# Swapping nanobody residues against ribosomal protein bS6

The target is small ribosomal subunit protein bS6.

Target sequence: MALNVYEGMFILDSGRYARDPEGVAAQVNKLVTDAGGEILVSRQWEERRLAYPIKGQRKGLYWLMYFRLDSLQLAELNRQFDLYDANIRNLFIKIDPRIVDELVKHAEAGPAAMADRQLPDLEEDEEGTEEDYEEDEE

Starting nanobody, numbered sequentially along the chain: QGQLVESGGGLVQPGGSLRLSCADAGDTFSQGPMAWYRQAPGKERELVARIDGWGGIKYADFVKGRFTISRDNAKSTLYLQMNSLKPEDTAMYYCARRLSFIFELDYWGQGTRVTVSA

The two are predicted to dock like this:
Amino acid sequence: MALNVYEGMFILDSGRYARDPEGVAAQVNKLVTDAGGEILVSRQWEERRLAYPIKGQRKGLYWLMYFRLDSLQLAELNRQFDLYDANIRNLFIKIDPRIVDELVKHAEAGPAAMADRQLPDLEEDEEGTEEDYEEDEE
Amino acid sequence: QGQLVESGGGLVQPGGSLRLSCADAGDTFSQGPMAWYRQAPGKERELVARIDGWGGIKYADFVKGRFTISRDNAKSTLYLQMNSLKPEDTAMYYCARRLSFIFELDYWGQGTRVTVSA
Repeated sequence: MALNVYEGMFILDSGRYARDPEGVAAQVNKLVTDAGGEILVSRQWEERRLAYPIKGQRKGLYWLMYFRLDSLQLAELNRQFDLYDANIRNLFIKIDPRIVDELVKHAEAGPAAMADRQLPDLEEDEEGTEEDYEEDEE
Repeated sequence: QGQLVESGGGLVQPGGSLRLSCADAGDTFSQGPMAWYRQAPGKERELVARIDGWGGIKYADFVKGRFTISRDNAKSTLYLQMNSLKPEDTAMYYCARRLSFIFELDYWGQGTRVTVSA
């Protein structure tokens, strides 16, 4: 049993979030607390265009969380998020204890307050190709 | 702090193969991006291959299908299968790991030497 701090990055269904932001946020948080986790910060980070459509979505809401959790619970937590249909994808990184306070402080300040470089995504870079949907448009 | 330990380097003839391993002595369920870099004497360190937490892979142009990066999250181990080795692949090969999705902060291994000589 090892109690660790994790950084979680989630890509959430932006349409569902727009229709029920409090409900979606509450469910994301609830899955973590139900696993015995302690949330240090949990917030919307930014909305981004995805490199390719995922589940029919061209955009996703990136959600950032820092939470403390027993390492033995992480696999089950991943499984629960896989089952949550508003969660498109998620990743967790174990955070070095020496930088936890600094990361939490910056996350509370938000992306606009950080002169920060990047968030992970599937293929953030230019994708040279536009969706070429043989639909008539102008 | 030897968190990343590379192994599998050695002396090999042109056309030969090597499999590099990078063990993460920390633990276990990290899904952060990892990468292989190399540095030949007198040259800049350069990316060889990168794998992100969702399994996306990118190779440097010079790889041209000869190398394959892979990752076993259960063992916290990153691999680089190198085939069709050429003398210009001679270098120290380093493993790197991202510490945060927000910060560009990497841990580096100490490297393993690959020598390809006729």

Every structure and binding outcome here is a computer prediction, not a measurement.

## Around CDR2 and CDR1

Is swapping the binder's Gly53 to Asp neutral for binding? No, it is predicted to be detrimental. This CDR2 glycine only grazes the target's Leu91, and with Asp the complex cannot be modelled reliably. There may be little room for a charged side chain here. The starting design remains the running best.

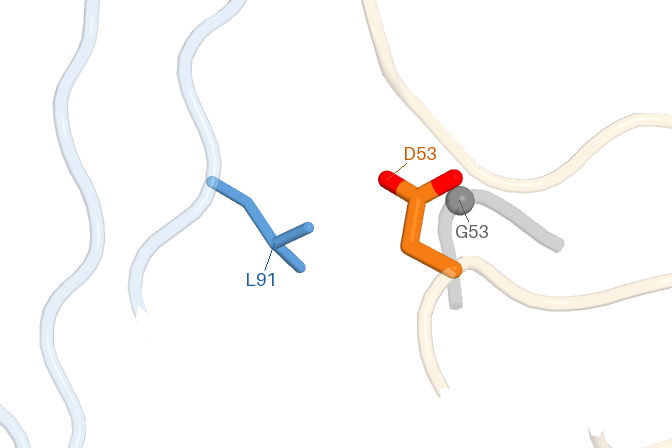
Gly53 to Asp near the target's Leu91, with the old side chain in gray, the new one in orange and target residues in blue. Throughout, dashed lines are the polar contacts of just the one model drawn; a bond that most other predictions lack is treated as absent in the text.

Does binding get worse or better with Pro33 to Gln in CDR1? Better, the prediction says, and the swap is kept. Neither residue holds a steady contact with the target in this round. The binder shifts, and its Gln31 loses a backbone-to-backbone hydrogen bond with the target's Phe92. The contacts don't explain the gain, though removing a rigid proline may let the loop settle differently.

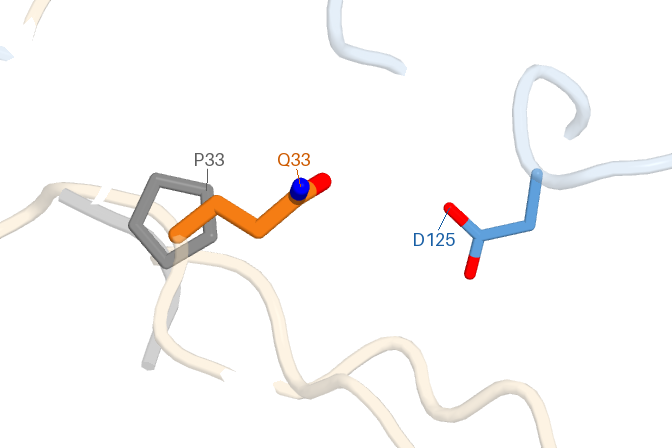
Pro33 to Gln, shown with the target's Asp125.

Would ordering Asp52 to Ser give us a better binder than we have now? Yes, a better one is predicted, and it becomes the running best. In CDR2, Asp52 brushes the target's Asp121, putting two negative charges close together. Ser hydrogen-bonds to that residue's backbone and probably relieves the repulsion. The pose shifts too: the binder's Trp54 gains packing on target Tyr62 and a hydrogen bond to the backbone of target Asn90. Binder Phe101 reaches target Gly8, while binder Leu99 leaves target Ile99.

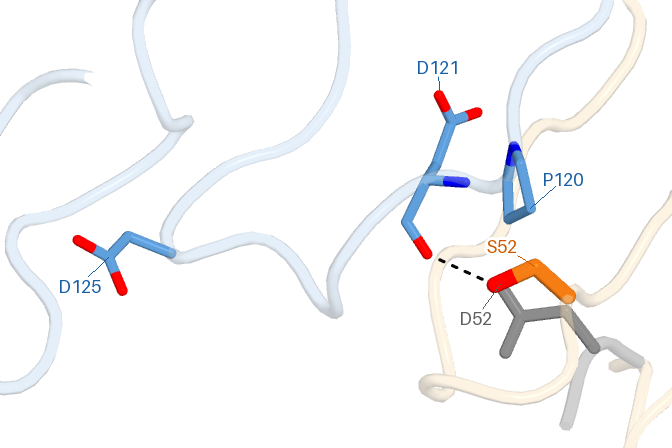
Asp52 to Ser with the target's Pro120, Asp121 and Asp125.

Which binds more tightly, the Gly55 to Ser variant or the running best? The running best, by a wide predicted margin. The CDR2 glycine lightly touches the target's Glu123, and Ser does no more with neighboring Glu124. The binder moves, losing the salt bridge from its Arg50 to target Asp121, along with the recently gained contacts to target Asn90 and Gly8. This turn may need a backbone shape that glycine adopts most easily.

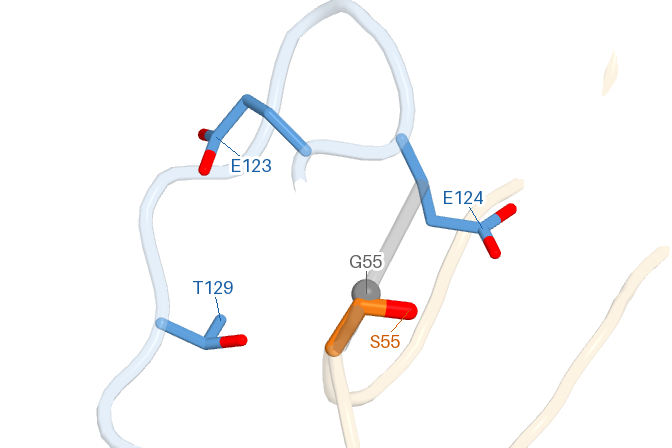
Gly55 to Ser with the target's Glu123, Glu124 and Thr129.

Is Gly56 to Arg, next along the loop, a neutral change? No, modelled binding suffers. Glycine lies lightly against target residues 121 to 123, whereas Arg packs on Asp132 and Tyr133, farther down the target's acidic tail. The pose changes, and binder Arg50 loses its salt bridge while binder Phe101 leaves target Gly8. A positive charge looks suited to this tail, but the new contacts apparently fail to repay those losses.

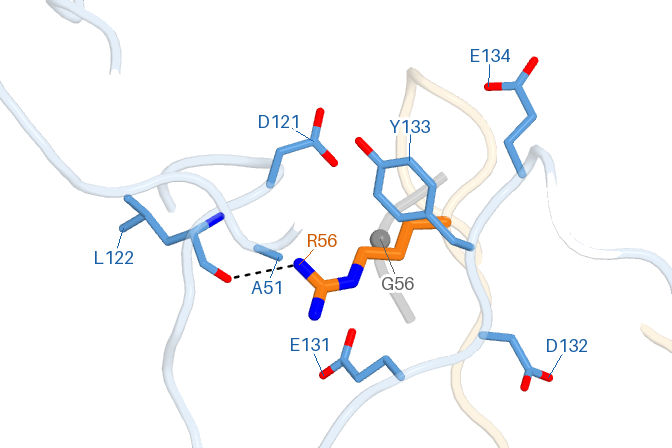
Gly56 to Arg with target residues including Asp121, Leu122, Asp132 and Tyr133.

Does the binder's Ile57 to Glu make binding worse or better? Worse, according to the prediction. Neither side chain has a lasting contact with the target, yet binder Trp54 loses its packing on target Tyr62 and its hydrogen bond to target Asn90. The effect seems indirect, perhaps through the shape of CDR2.

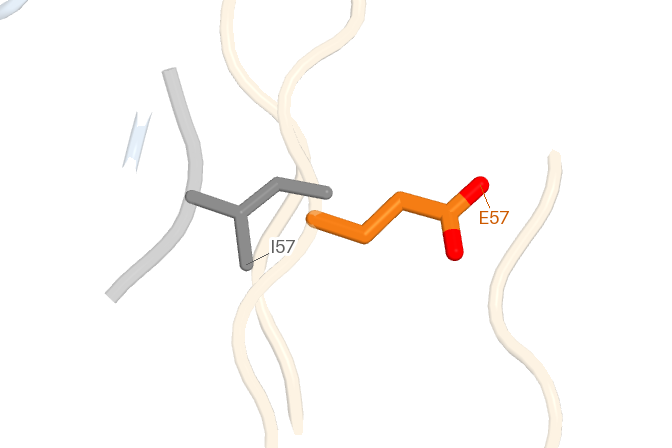
Ile57 to Glu, with no target residue close enough to draw.

## CDR3 and the edge of CDR2

Would Ile102 to Phe in CDR3 give us a better binder? No, a far worse one is predicted. Ile packs on the target's Trp45, Leu64 and Met114. Phe keeps the first two and adds target Glu7, Met9 and Leu119, but the binder shifts. Its Arg50 loses the salt bridge, and its Trp54 loses the same contacts as in the previous round. The larger ring seems to fit only at the expense of CDR2.

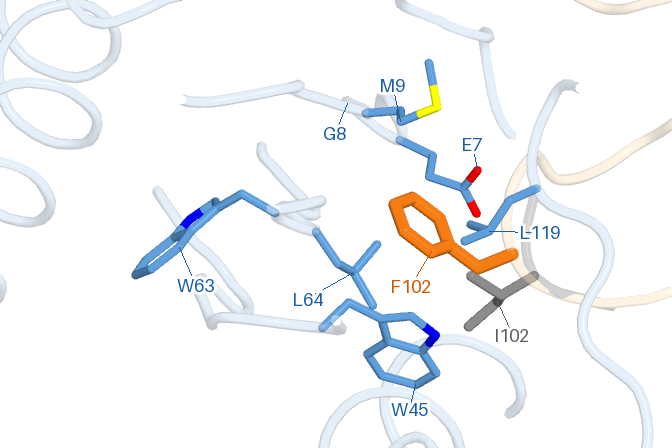
Ile102 to Phe with target residues including Glu7, Met9, Trp45, Leu64 and Leu119.

Compare Arg98 to Tyr, also in CDR3, with the running best: which binds more tightly? The running best is predicted to, by far. Arg only skims the target's Ile93 and Gln118, while Tyr finds no steady partner, and binder Arg50 again loses its salt bridge. Such light contacts hardly explain so large a drop. Arg98 may support the loop or supply useful charge near the acidic tail.

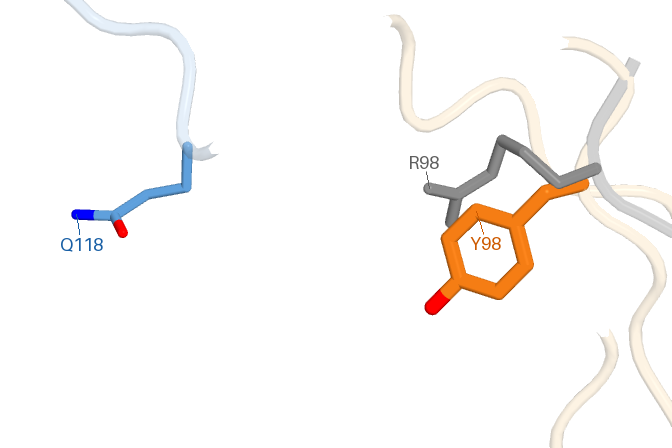
Arg98 to Tyr near the target's Gln118.

Back in CDR2, is Ile57 to Arg neutral? No, it is computed to be detrimental. Where Ile has no steady contact, Arg brushes the target's Glu123, Glu124 and Asp125, but the salt bridge between binder Arg50 and target Asp121 disappears. Both charges have now fared worse here, so charge alone is an unlikely explanation.

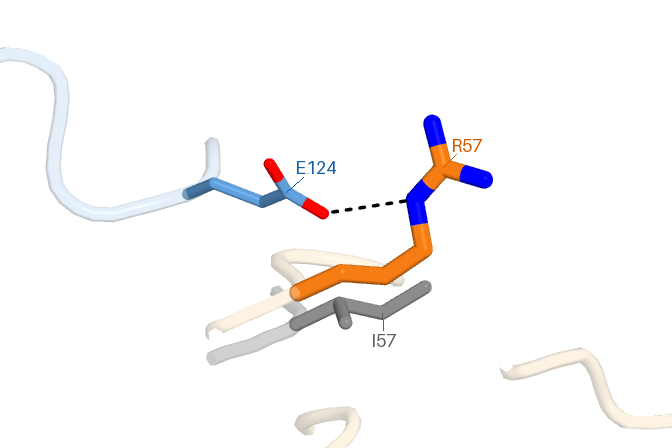
Ile57 to Arg near the target's Glu124.

Does binding get worse or better with Phe101 to Arg in CDR3? Far worse, by prediction. Phe packs on the target's Glu7, Gly8, Met9, Leu91, Ile93 and Pro120, and its backbone hydrogen-bonds to that same Glu7. The Arg variant yields no trustworthy pose. This largely nonpolar patch probably suits a flat hydrophobic ring much better than a charged group that prefers water.

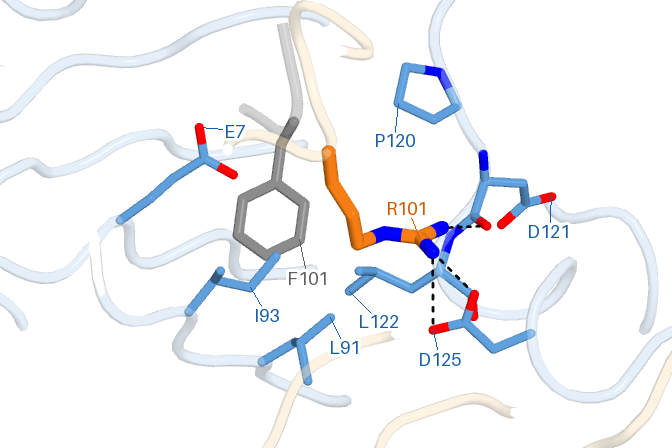
Phe101 to Arg with target residues including Glu7, Leu91, Ile93 and Pro120.

Would ordering Glu104 to Pro get us a better binder? Yes, a better one is expected, and the swap carries forward. Glu just reaches the target's Gln118, and Pro makes no steady contact in this round, but binder Ile102 gains packing on target Ala107. Proline may hold CDR3 in a useful shape, and shedding a negative charge near an acidic tail could also help.

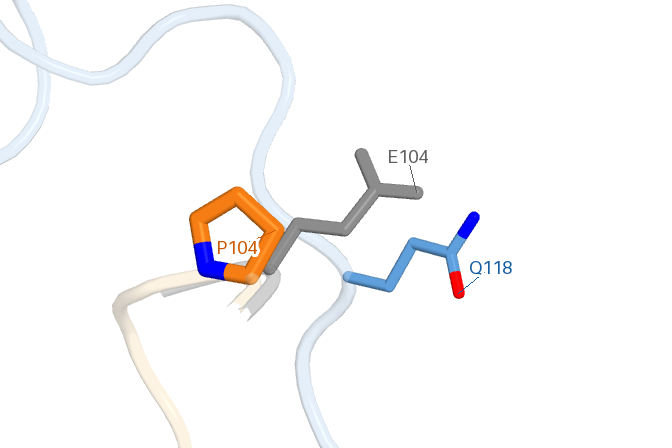
Glu104 to Pro near the target's Gln118.

## Along the target's tail and strand

Which holds the target more tightly, the Ser52 to His variant or the running best? The running best, with a large predicted lead. The binder's Ser packs on target Pro120 and hydrogen-bonds to the backbone of target Asp121, and His keeps neither contact. In CDR1, Thr28 also loses its hold on target Ile93 and Lys94, and Gln31 stops packing on target Phe92. With Ser ahead of both Asp and His, this spot appears to want a small, neutral hydrogen-bonding group.

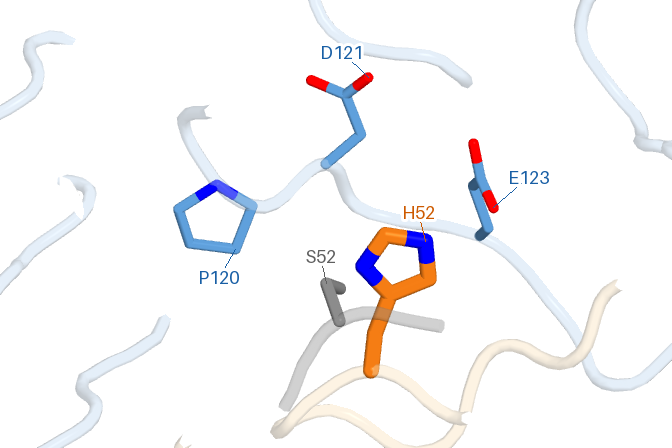
Ser52 to His with the target's Pro120, Asp121 and Glu123.

Is Gln31 to Trp in CDR1 a neutral swap? No, predicted binding falls sharply. Gln packs on the target's Leu91 and Phe92 and hydrogen-bonds to the latter's backbone, whereas Trp retains only the Leu91 contact. Target Lys94 also loses its salt bridge with binder Asp27 and its backbone hydrogen bond with binder Thr28. A slim amide seems to suit this strand better than a bulky ring.

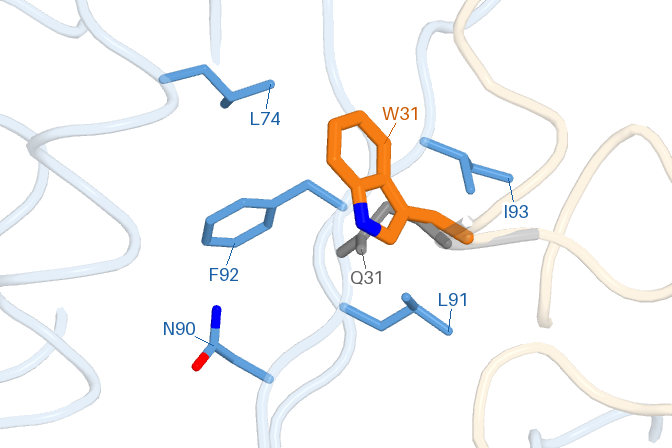
Gln31 to Trp with target residues including Leu91, Phe92 and Ile93.

Is binding worse or better with Trp54 to Val in CDR2? It is predicted to be much worse. Trp spreads across the target's strands, including Ile11, Tyr62 and Leu91, and onto the tail from Pro120 to Leu122. It also hydrogen-bonds to the target backbone at Asn90 and Glu123. Val makes no steady contact, and the binder shifts, gaining some CDR3 packing while losing CDR1 contacts. Val is presumably too small to bridge strands and tail.

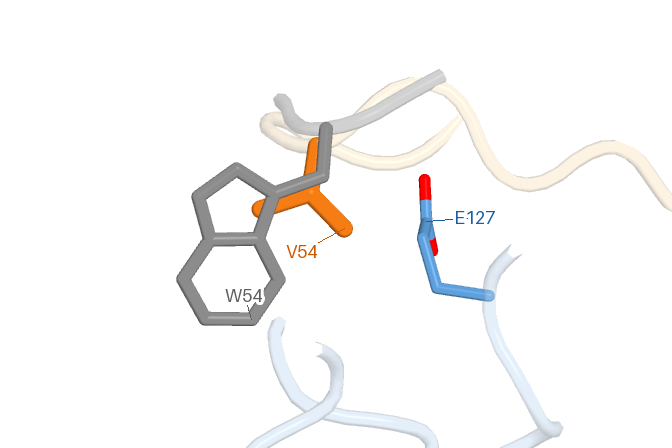
Trp54 to Val with the target's Glu127, the old binder laid onto the new pose.

Would Ile57 to Tyr give us a better binder than we have? No, modelled binding is worse. Unlike Ile, Tyr packs on the target's Glu127, but binder Thr28 loses its contacts with target Ile93 and Lys94, and binder Gln31 its packing on target Phe92. Since Glu, Arg and Tyr all fall short, the branched Ile may be supporting the binder's own structure.

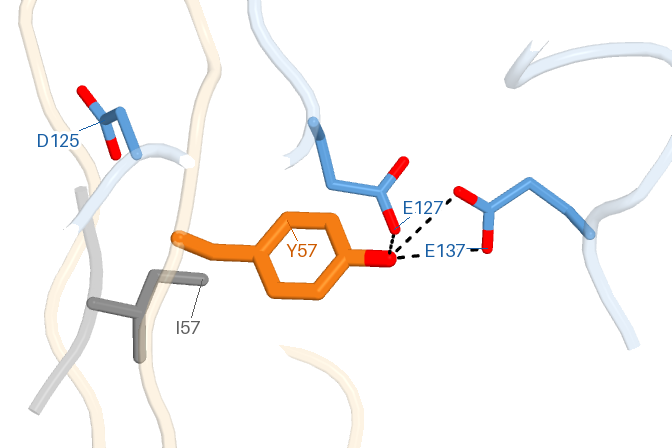
Ile57 to Tyr with the target's Asp125, Glu127 and Glu137.

## CDR1 beside the target's Ile93

Compare Gly32 to Asn with the running best: which binds more tightly? The Asn variant is predicted to, and it becomes the running best. Gly hardly reaches the target's Ile93, while Asn packs against it. Binder Trp54 gives up packing on target Met9 and Asp121, apparently an affordable loss.

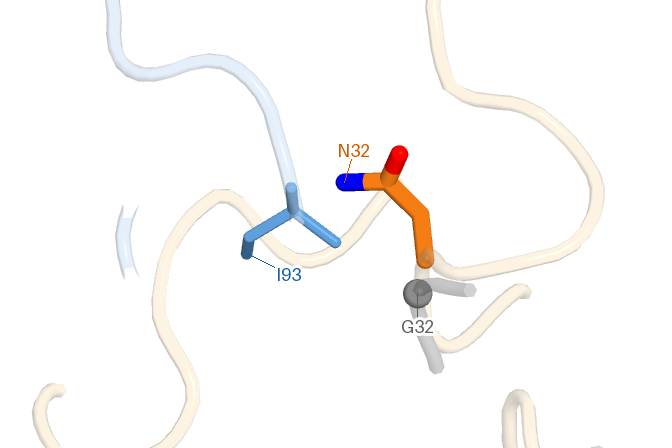
Gly32 to Asn beside the target's Ile93.

Is Asn32 to Ile neutral for binding? No, the predicted effect is detrimental. Both side chains pack on the target's Ile93, and binder Trp54 even gains a backbone hydrogen bond with target Glu123. The contacts don't account for the decline, though a branched, nonpolar residue may sit poorly in this loop.

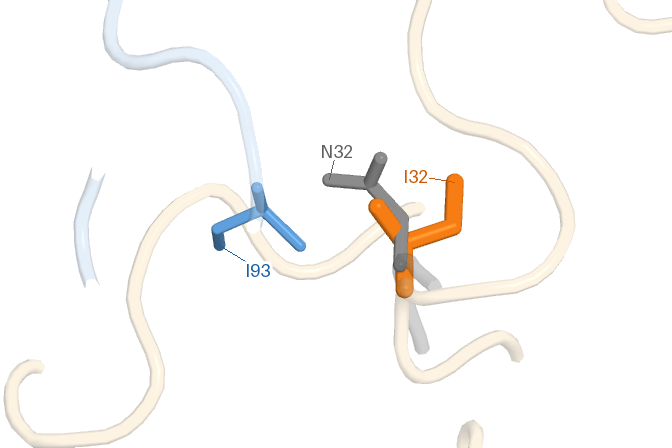
Asn32 to Ile beside the target's Ile93.

Does binding get worse or better with Asn32 to Ser? Most likely neither: the predictions are about equal, and Asn stays. Ser only grazes the target's Ile93, so packing there is probably not what matters most. A small polar side chain seems to be the common thread.

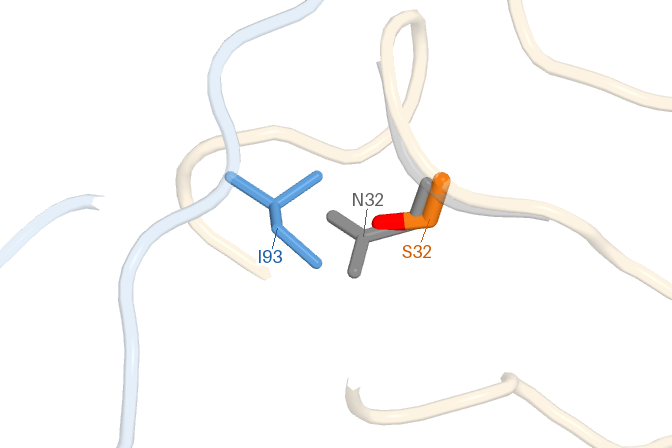
Asn32 to Ser beside the target's Ile93.

## The whole interface

The best design carries Gly32 to Asn, Pro33 to Gln, Asp52 to Ser and Glu104 to Pro. It is predicted to bind far better than the start, with a confidently modelled interface. In that model, binder Gln33 hydrogen-bonds to target Gln118 and binder Pro104 packs on target Asp116, though neither contact is steady when those swaps first appear.

Final sequence: QGQLVESGGGLVQPGGSLRLSCADAGDTFSQNQMAWYRQAPGKERELVARISGWGGIKYADFVKGRFTISRDNAKSTLYLQMNSLKPEDTAMYYCARRLSFIFPLDYWGQGTRVTVSA

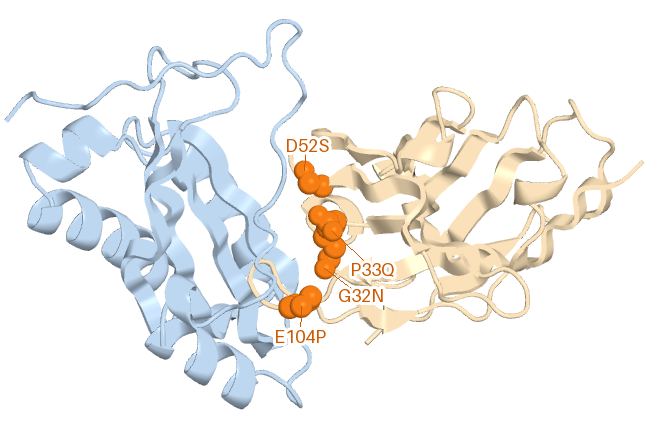
The final complex, with the target in pale blue, the binder in pale orange and side chains that differ from the start as orange spheres.

The predictions favor a binder with a hydrophobic center: Trp54 spanning the target's strands and tail, Phe101 on the patch around target Met9, Leu91 and Ile93, and Ile102 against target Trp45 and Leu64. Around it they favor polar side chains that hydrogen-bond to the target's backbone, namely Gln31 and a small Ser52. They also prefer Asn or Ser at binder position 32, Gln at 33, Arg at 98 and Pro at 104, with Ile57 and the glycines at 53, 55 and 56 left alone.

They disfavor extra bulk at binder positions 31, 52 and 102, a small residue at 54, a positive charge at 101 and an acid facing target Asp121. Reaching farther along the acidic tail brings no predicted benefit in these variants, and every swap that breaks the salt bridge from binder Arg50 to target Asp121 fares worse.